# Designing a minibinder for an antibiotic biosynthesis monooxygenase

A helix rich in alanine poses a chemical problem for a binder: its short side chains offer little to grip, and covering the polar and charged groups around them means stripping away water. The site considered here, on an antibiotic biosynthesis monooxygenase from Pseudomonadota, consists of such a helix and nearby loop and helix residues.

The target sequence, which may be one domain of the protein: MIIVVFEFELNEGCQDRYFELAGQLKADLETQPGFISIERFESLNTPGRFVSLQAWQDNASVLAWRANVEHRLAQKEGRETLFKSYRLRVAEAIRDYTDKGPVSHDAGDGTGHGADGHGE

The starting design, a minibinder of 65 residues: QNYDRFSAKQKLNIIYYMLEIAEERDDPAGRRFMRQVRRVLKRGKTKETLNEAVSFAMEYYESLQ

Co-folded model of the target and the binder:
């Protein structure tokens, strides 16, 4: 499982435009091969700084999505218009665990895993 | 190589994106990748040639890590 951490700050007056674009991409994202999840957060310490946290099955799936996004941003007068700054980190998950126990890295069946994880 | 989950359009997007990266960086691995893709796609854009080109794109991408 691949984790993508995209930290960013938006140029003045760009929040509405960014989140509009993000909303337009959401339907395509939910149908992307290998997509697992996405969530966005705002920094408590630095208002106006955001992080997009994504999960993907493998690197090829991440690359396919990045290629799609970069193509669309180039058509839409790009990331220099929207972003004041950004940082992208791509990592492999070593451990995946919730309060409901371990999570499978193979997301093929879509069913929840068992509730037998006691965390001891 | 298990690229069958991608459409032909998605495969082309991967290939062209990585070709752009290779051209911008102008490194030996990128130049090799560009030659590999040119040779493969000269045979046409079939399921097999697109999968092969994606494989080269993934190899180059991983070499940048």
């Amino acid at each position: 499982m691949i984790i993508v951490v995209f930290e960013f700050e938006l140029n003045e007056g760009c929040q509405d435009r960014y989140f509009e674009l993000a909303g337009q991409l959401k339907a395509d994202l939910e149908t992307q091969p290998g997509f697992i999840s996405i969530e966005r957060f705002e920094s408590l310490n630095t208002p106006g700084r955001f992080v997009s946290l994504q999960a993907w099955q493998d690197n090829a799936s991440v690359l396919a999505w990045r290629a799609n996004v970069e193509h669309r941003l180039a058509q839409k007068e790009g990331r220099e218009t929207l972003f004041k700054s950004y940082r992208l980190r791509v990592a492999e998950a070593i451990r995946d665990y919730t309060d409901k126990g371990p999570v499978s890295h193979d997301a093929g069946d879509g069913t929840g895993h068992g509730a037998d994880g006691h965390g001891e | 190589q298990n690229y069958d989950r991608f459409s032909a359009k998605q495969k082309l997007n991967i290939i062209y994106y990585m070709l752009e990266i290779a051209e911008e960086r102008d490194d030996p691995a990128g130049r090799r990748f560009m030659r590999q893709v040119r040779r493969v796609l000269k045979r046409g854009k079939t399921k097999e040639t697109l999968n092969e080109a994606v494989s080269f794109a993934m190899e180059y991408y991983e070499s940048l890590q």

All structures and outcomes here are computed, and none has been measured. Each candidate makes one or more replacements in the binder and is compared with the best design so far.

## The binder's N-terminal loop

The first candidate is Y3→W/R5→L. Binder Y3 only grazes target A60, while R5 rests on target P33 and forms a salt bridge with D58. Predicted affinity is much higher, and both replacements are carried forward.

W3 now lies against target A60, and L5 keeps the P33 contact without the salt bridge. Elsewhere, binder Q10 gains a hydrogen bond to the backbone of target T31, binder N13 meets target A67 and H71, and binder M58 loses target L63. The larger ring may cover the alanine better, but neither replacement can be credited alone.

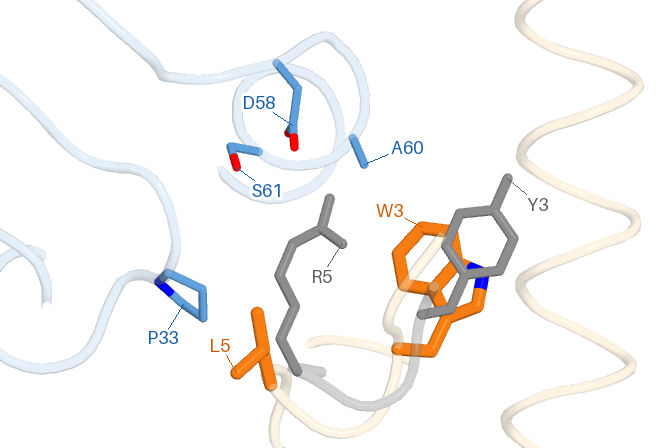
Y3→W/R5→L near target P33, D58, A60 and S61, with old side chains gray, new ones orange and target residues blue. In every panel, a dashed line is a polar contact in that particular model; the description keeps to bonds found in a majority of the models.

F6→A trims a ring that sits against target P33, A60, S61 and A64. The replacement is predicted to destabilize the complex greatly. No reliable binding arrangement emerges, which suggests that a methyl group cannot span the target's loop and helix as the ring does.

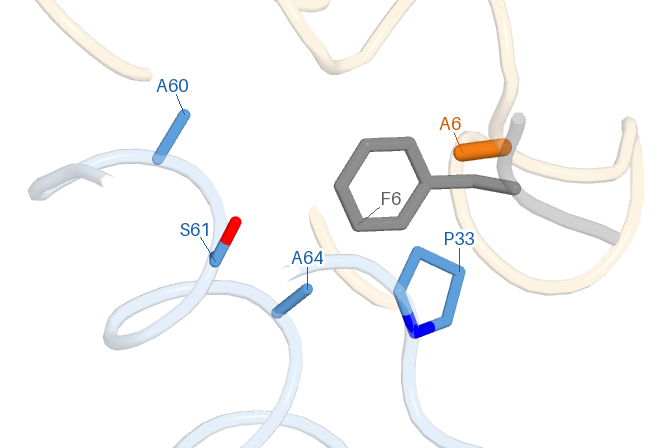
F6→A beside target P33, A60, S61 and A64.

## The binder helices around target L63

In helix 1, M18→V replaces a methionine that leans on target L63. Predicted affinity is much lower. Valine hardly reaches the leucine, and binder Q10 loses its hydrogen bond to target T31. The position probably needs the reach of a long, flexible chain.

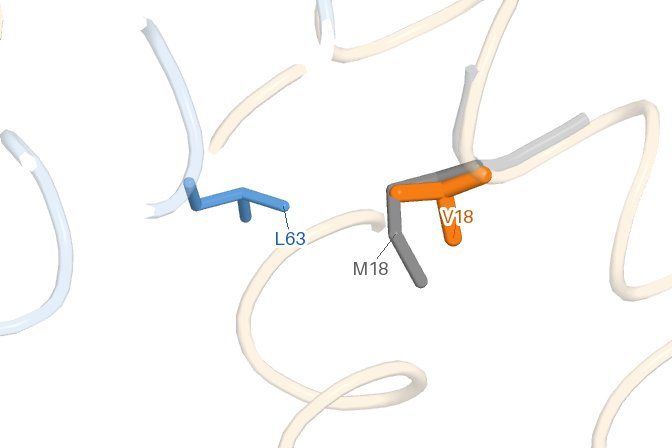
M18→V beside target L63.

In helix 3, M58→F replaces a methionine that touches target N59 and A60. This is predicted to stabilize the complex, and F58 joins W3 and L5 in the best design so far. The ring keeps both contacts and adds target L63, so it likely buries more of that nonpolar side chain.

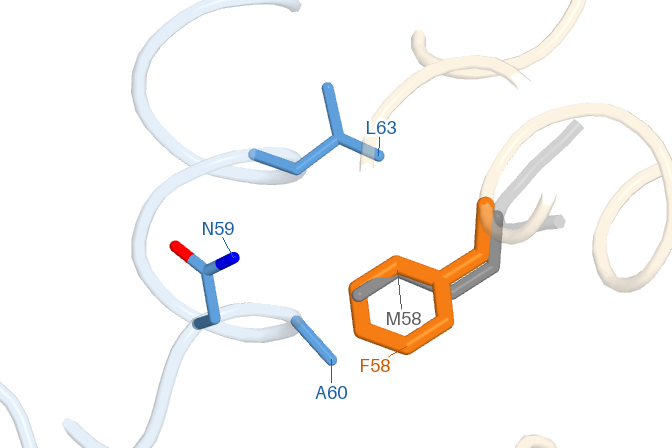
M58→F with target N59, A60 and L63.

## The surface from target T31 and P33 to A64

F6→M/F58→I exchanges two binder rings for aliphatic chains. F6 covers target P33, S61 and A64, and F58 covers target N59, A60 and L63. The pair is predicted to be very harmful. The binder cannot be placed with confidence, so there are no new contacts to interpret. Hydrophobicity alone seems insufficient at one or both positions.

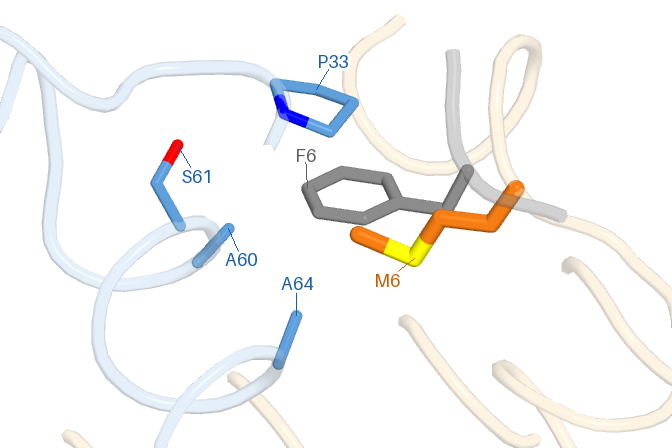
F6→M with target P33, A60, S61 and A64.

M18→I/F58→V alters two binder residues that meet at target L63, with F58 also touching target N59 and A60. Predicted affinity falls far below that of the best design so far. Both new side chains merely brush L63, and although binder F6 picks up target A60, the hydrogen bond to target T31 disappears. These β-branched residues are probably too short to enclose the leucine, consistent with the earlier valine at binder position 18.

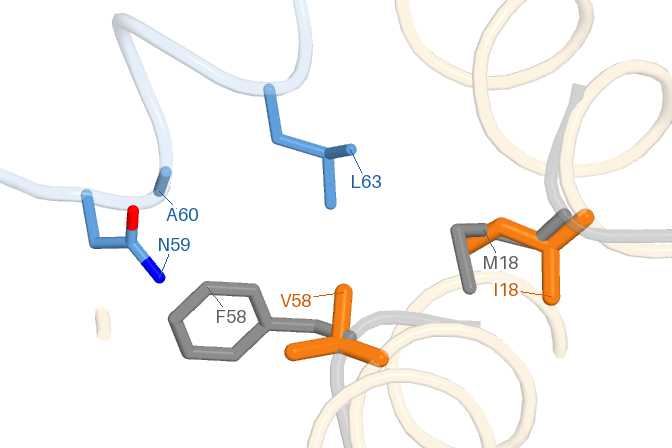
M18→I/F58→V with target N59, A60 and L63.

The next candidate, F6→L/Q10→S, changes the ring over target P33, S61 and A64 together with the glutamine bonded to target T31. It is predicted to be strongly destabilizing. Of the ring's partners, L6 retains only A64, and S10 makes no lasting contact. Binder I14 gains target A67, while binder Q1 loses target A60. Lost reach is a plausible cause at either replaced position.

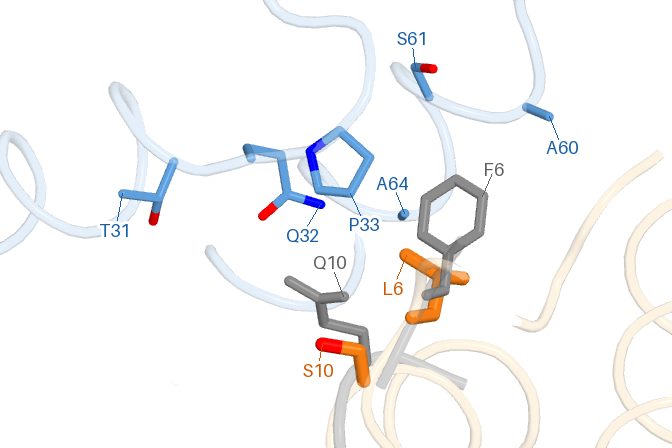
F6→L/Q10→S with target T31, Q32, P33, A60, S61 and A64.

L5→K/F58→M puts a charge where binder L5 now only skims target P33, and restores methionine where F58 contacts target N59, A60 and L63. The result is a much lower predicted affinity. K5 lies on target P33, hydrogen-bonds to Q57 and S61 and forms a salt bridge with D58, but M58 misses target L63. Binder F6 gains target A60, and binder Q10 trades its bond to target T31 for contact with P33. The new polar contacts may do little more than repay the cost of displacing water.

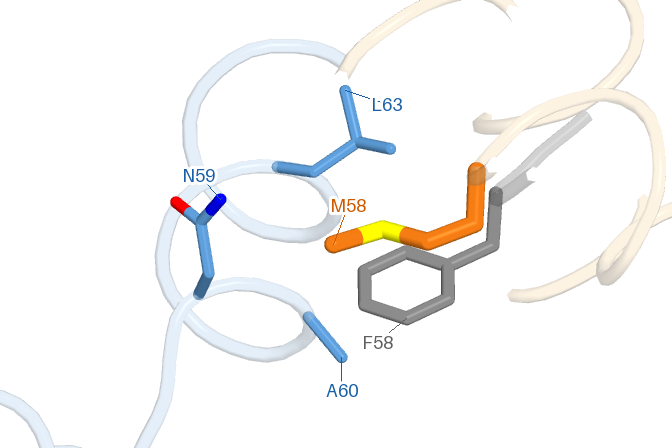
F58→M, from L5→K/F58→M, with target N59, A60 and L63.

L5→R/F58→M returns the same two positions, one lightly touching target P33 and the other on target N59, A60 and L63, to their starting residues. Predicted affinity is lower, though by less than with lysine. R5 contacts target P33, pairs with D58 and hydrogen-bonds to S61, and binder F6 gains target A60. M58 again misses target L63, which could explain the loss without any harm from arginine. The bond to target T31 survives, perhaps accounting for the milder decline.

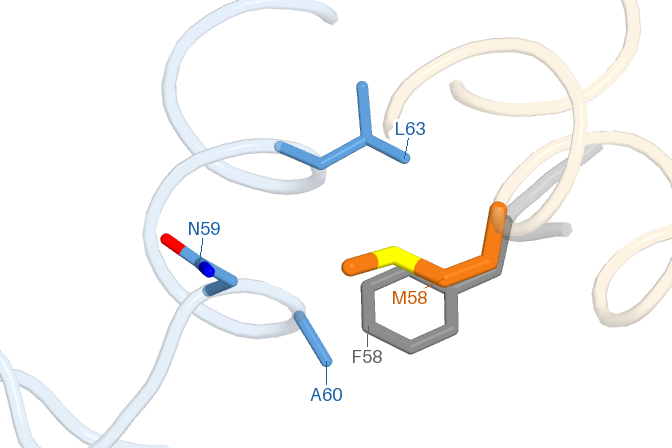
F58→M, from L5→R/F58→M, with target N59, A60 and L63.

Q10→M removes the binder amide that bonds to the backbone of target T31. The replacement is predicted to be harmful. Methionine settles against target P33 but cannot donate a hydrogen bond. Since the two side chains are similar in length, the polar tip appears to matter.

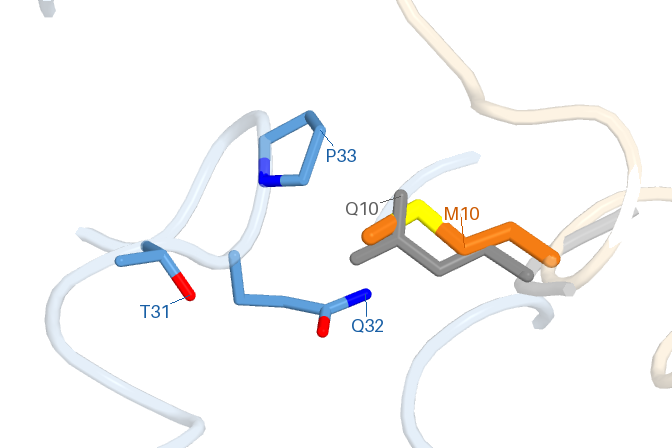
Q10→M with target T31, Q32 and P33.

## Binder helices 1 and 3, on and off the contact face

K47→R changes a helix 3 residue that has no persistent contact with the target. It is predicted to be harmless but offers no clear gain, so K47 stays. Arginine also remains clear of the target and carries the same charge, which likely explains the result.

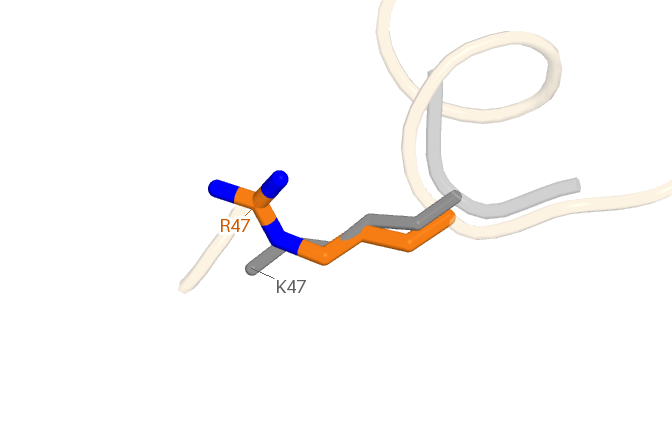
K47→R, with no target residue close enough to draw.

I14→A shrinks a helix 1 side chain that rests on target L63 and A64. Predicted affinity is about the same, and the best design so far keeps I14. Alanine loses A64 but still touches L63, suggesting that the helices lie close enough here for a small residue to serve.

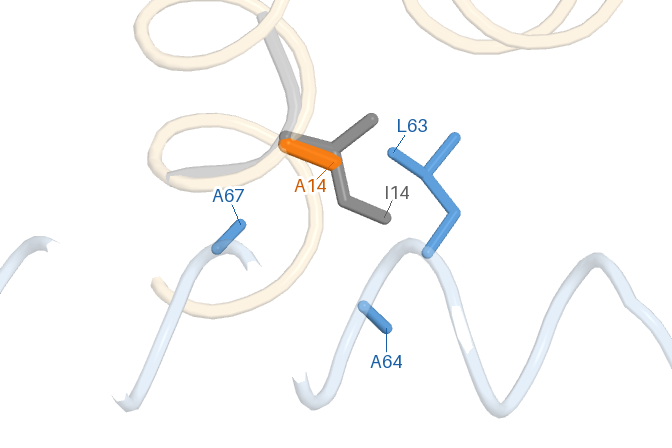
I14→A with target L63, A64 and A67.

Y17→N puts a short amide in place of a ring that lies along target L63, R66, A67 and E70. A large destabilization of the complex is predicted. The candidate has no dependable bound structure, plausibly because asparagine cannot supply the broad surface that covers this stretch of helix.

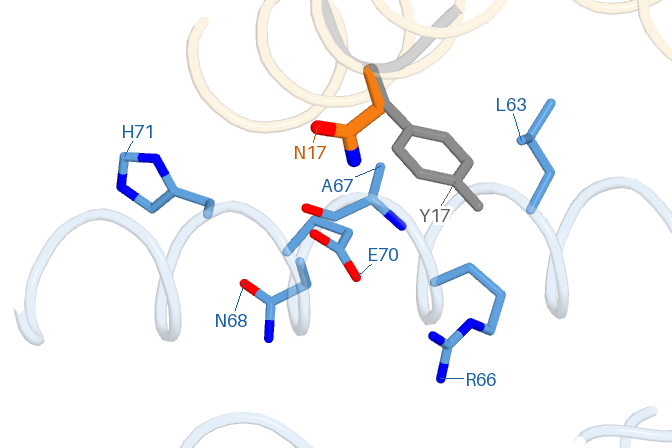
Y17→N laid onto the earlier design's pose, with target L63, R66, A67, N68, E70 and H71.

F58→V/E62→N replaces the ring on target N59, A60 and L63 and a glutamate at the fringe of target N59. Together they are predicted to be very harmful. N62 is as marginal a contact as the glutamate, V58 keeps only a faint touch on target L63, and the bond to target T31 is lost. Removing the ring is the likelier cause, given the other results at binder position 58, although this pair does not isolate it.

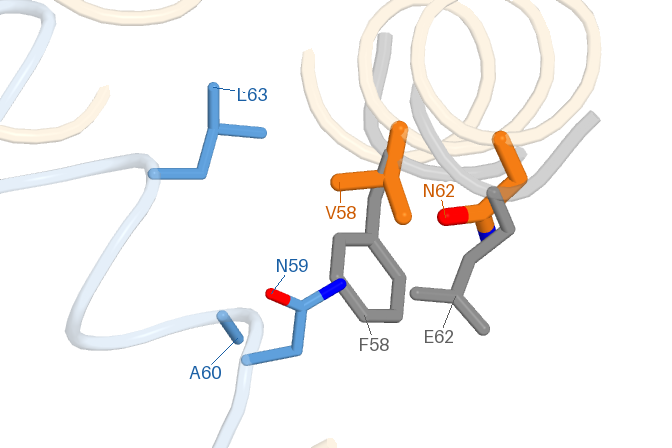
F58→V/E62→N with target N59, A60 and L63.

Y17→F takes the hydroxyl off the ring lying along target L63, R66, A67 and E70. Predicted affinity is essentially unchanged, and Y17 is retained. Phenylalanine makes the same contacts. Read alongside the asparagine result, this suggests that the ring does the work and the hydroxyl adds little.

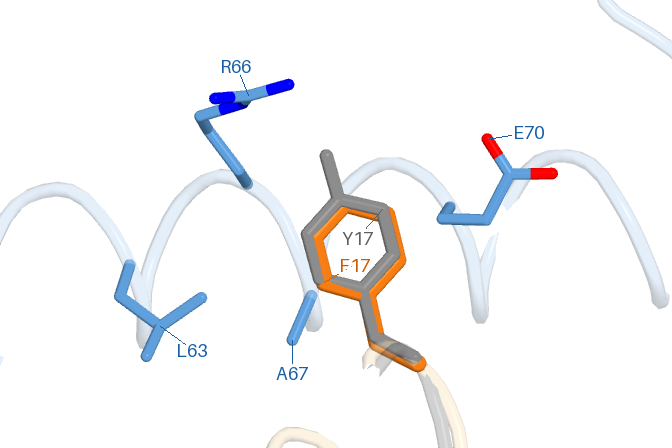
Y17→F with target L63, R66, A67 and E70.

I14→F/Y17→F combines that replacement with a ring in place of the isoleucine on target L63 and A64. Predicted affinity is far lower, and no trustworthy placement of the binder results. Because Y17→F alone is tolerated, the loss points to F14, at least in this pairing. A gap that accepts alanine or isoleucine may be too narrow for phenylalanine.

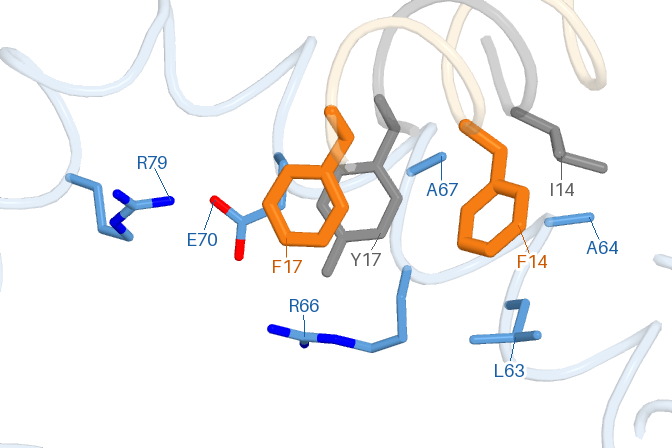
I14→F/Y17→F with target L63, A64, R66, A67, E70 and R79.

E23→K reverses a charge on helix 1, at a position that does not engage the target. The change is predicted to be harmless, with no clear benefit, and is not carried forward. Lysine finds no target partner either, so charge here probably has little bearing on the interface.

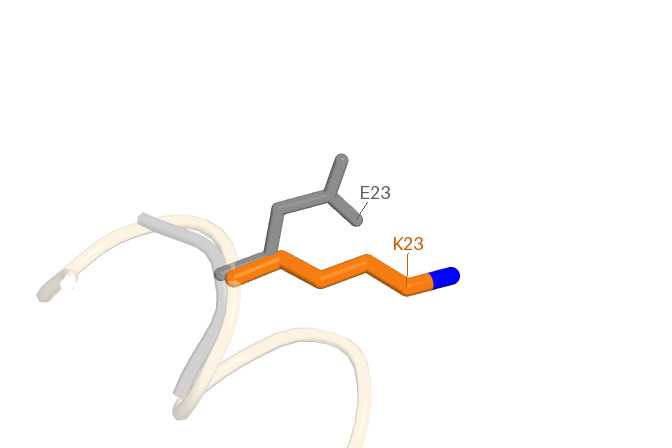
E23→K, with no target residue near enough to show.

## The whole interface

The best design overall carries Y3→W/R5→L/M58→F. Its predicted affinity is much higher than that of the starting design, and its interface is modelled with confidence.

Its sequence: QNWDLFSAKQKLNIIYYMLEIAEERDDPAGRRFMRQVRRVLKRGKTKETLNEAVSFAFEYYESLQ

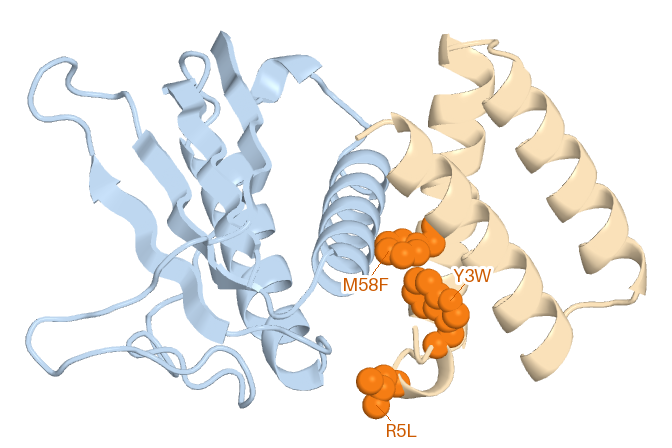
The final complex, with the target pale blue, the binder pale orange and the side chains that differ from the start as orange spheres.

The predictions favor a binder that surrounds target L63 and lays aromatic rings over the neighboring alanines. Binder I14, Y17, M18, F58 and Y61 all meet that leucine, though Y61 is never varied. Among the residues tried, binder position 58 does best with phenylalanine, position 18 with the long chain of methionine, and position 17 with either tyrosine or phenylalanine. Position 14 accepts a small or medium aliphatic residue.

Toward the target's loop, the predictions favor binder F6 bridging target P33 and A64, and binder Q10 hydrogen-bonding to the backbone of target T31. Binder W3 and L5 are favored as a pair, while the replacements tried at binder positions 23 and 47 make little difference.

The changes to avoid, by these predictions, are removing the rings at binder positions 6, 17 and 58, using short β-branched residues at 18 or 58, placing a bulky ring at 14 and giving up the amide at 10. A salt bridge to target D58 is not expected to make up for poorer packing around L63.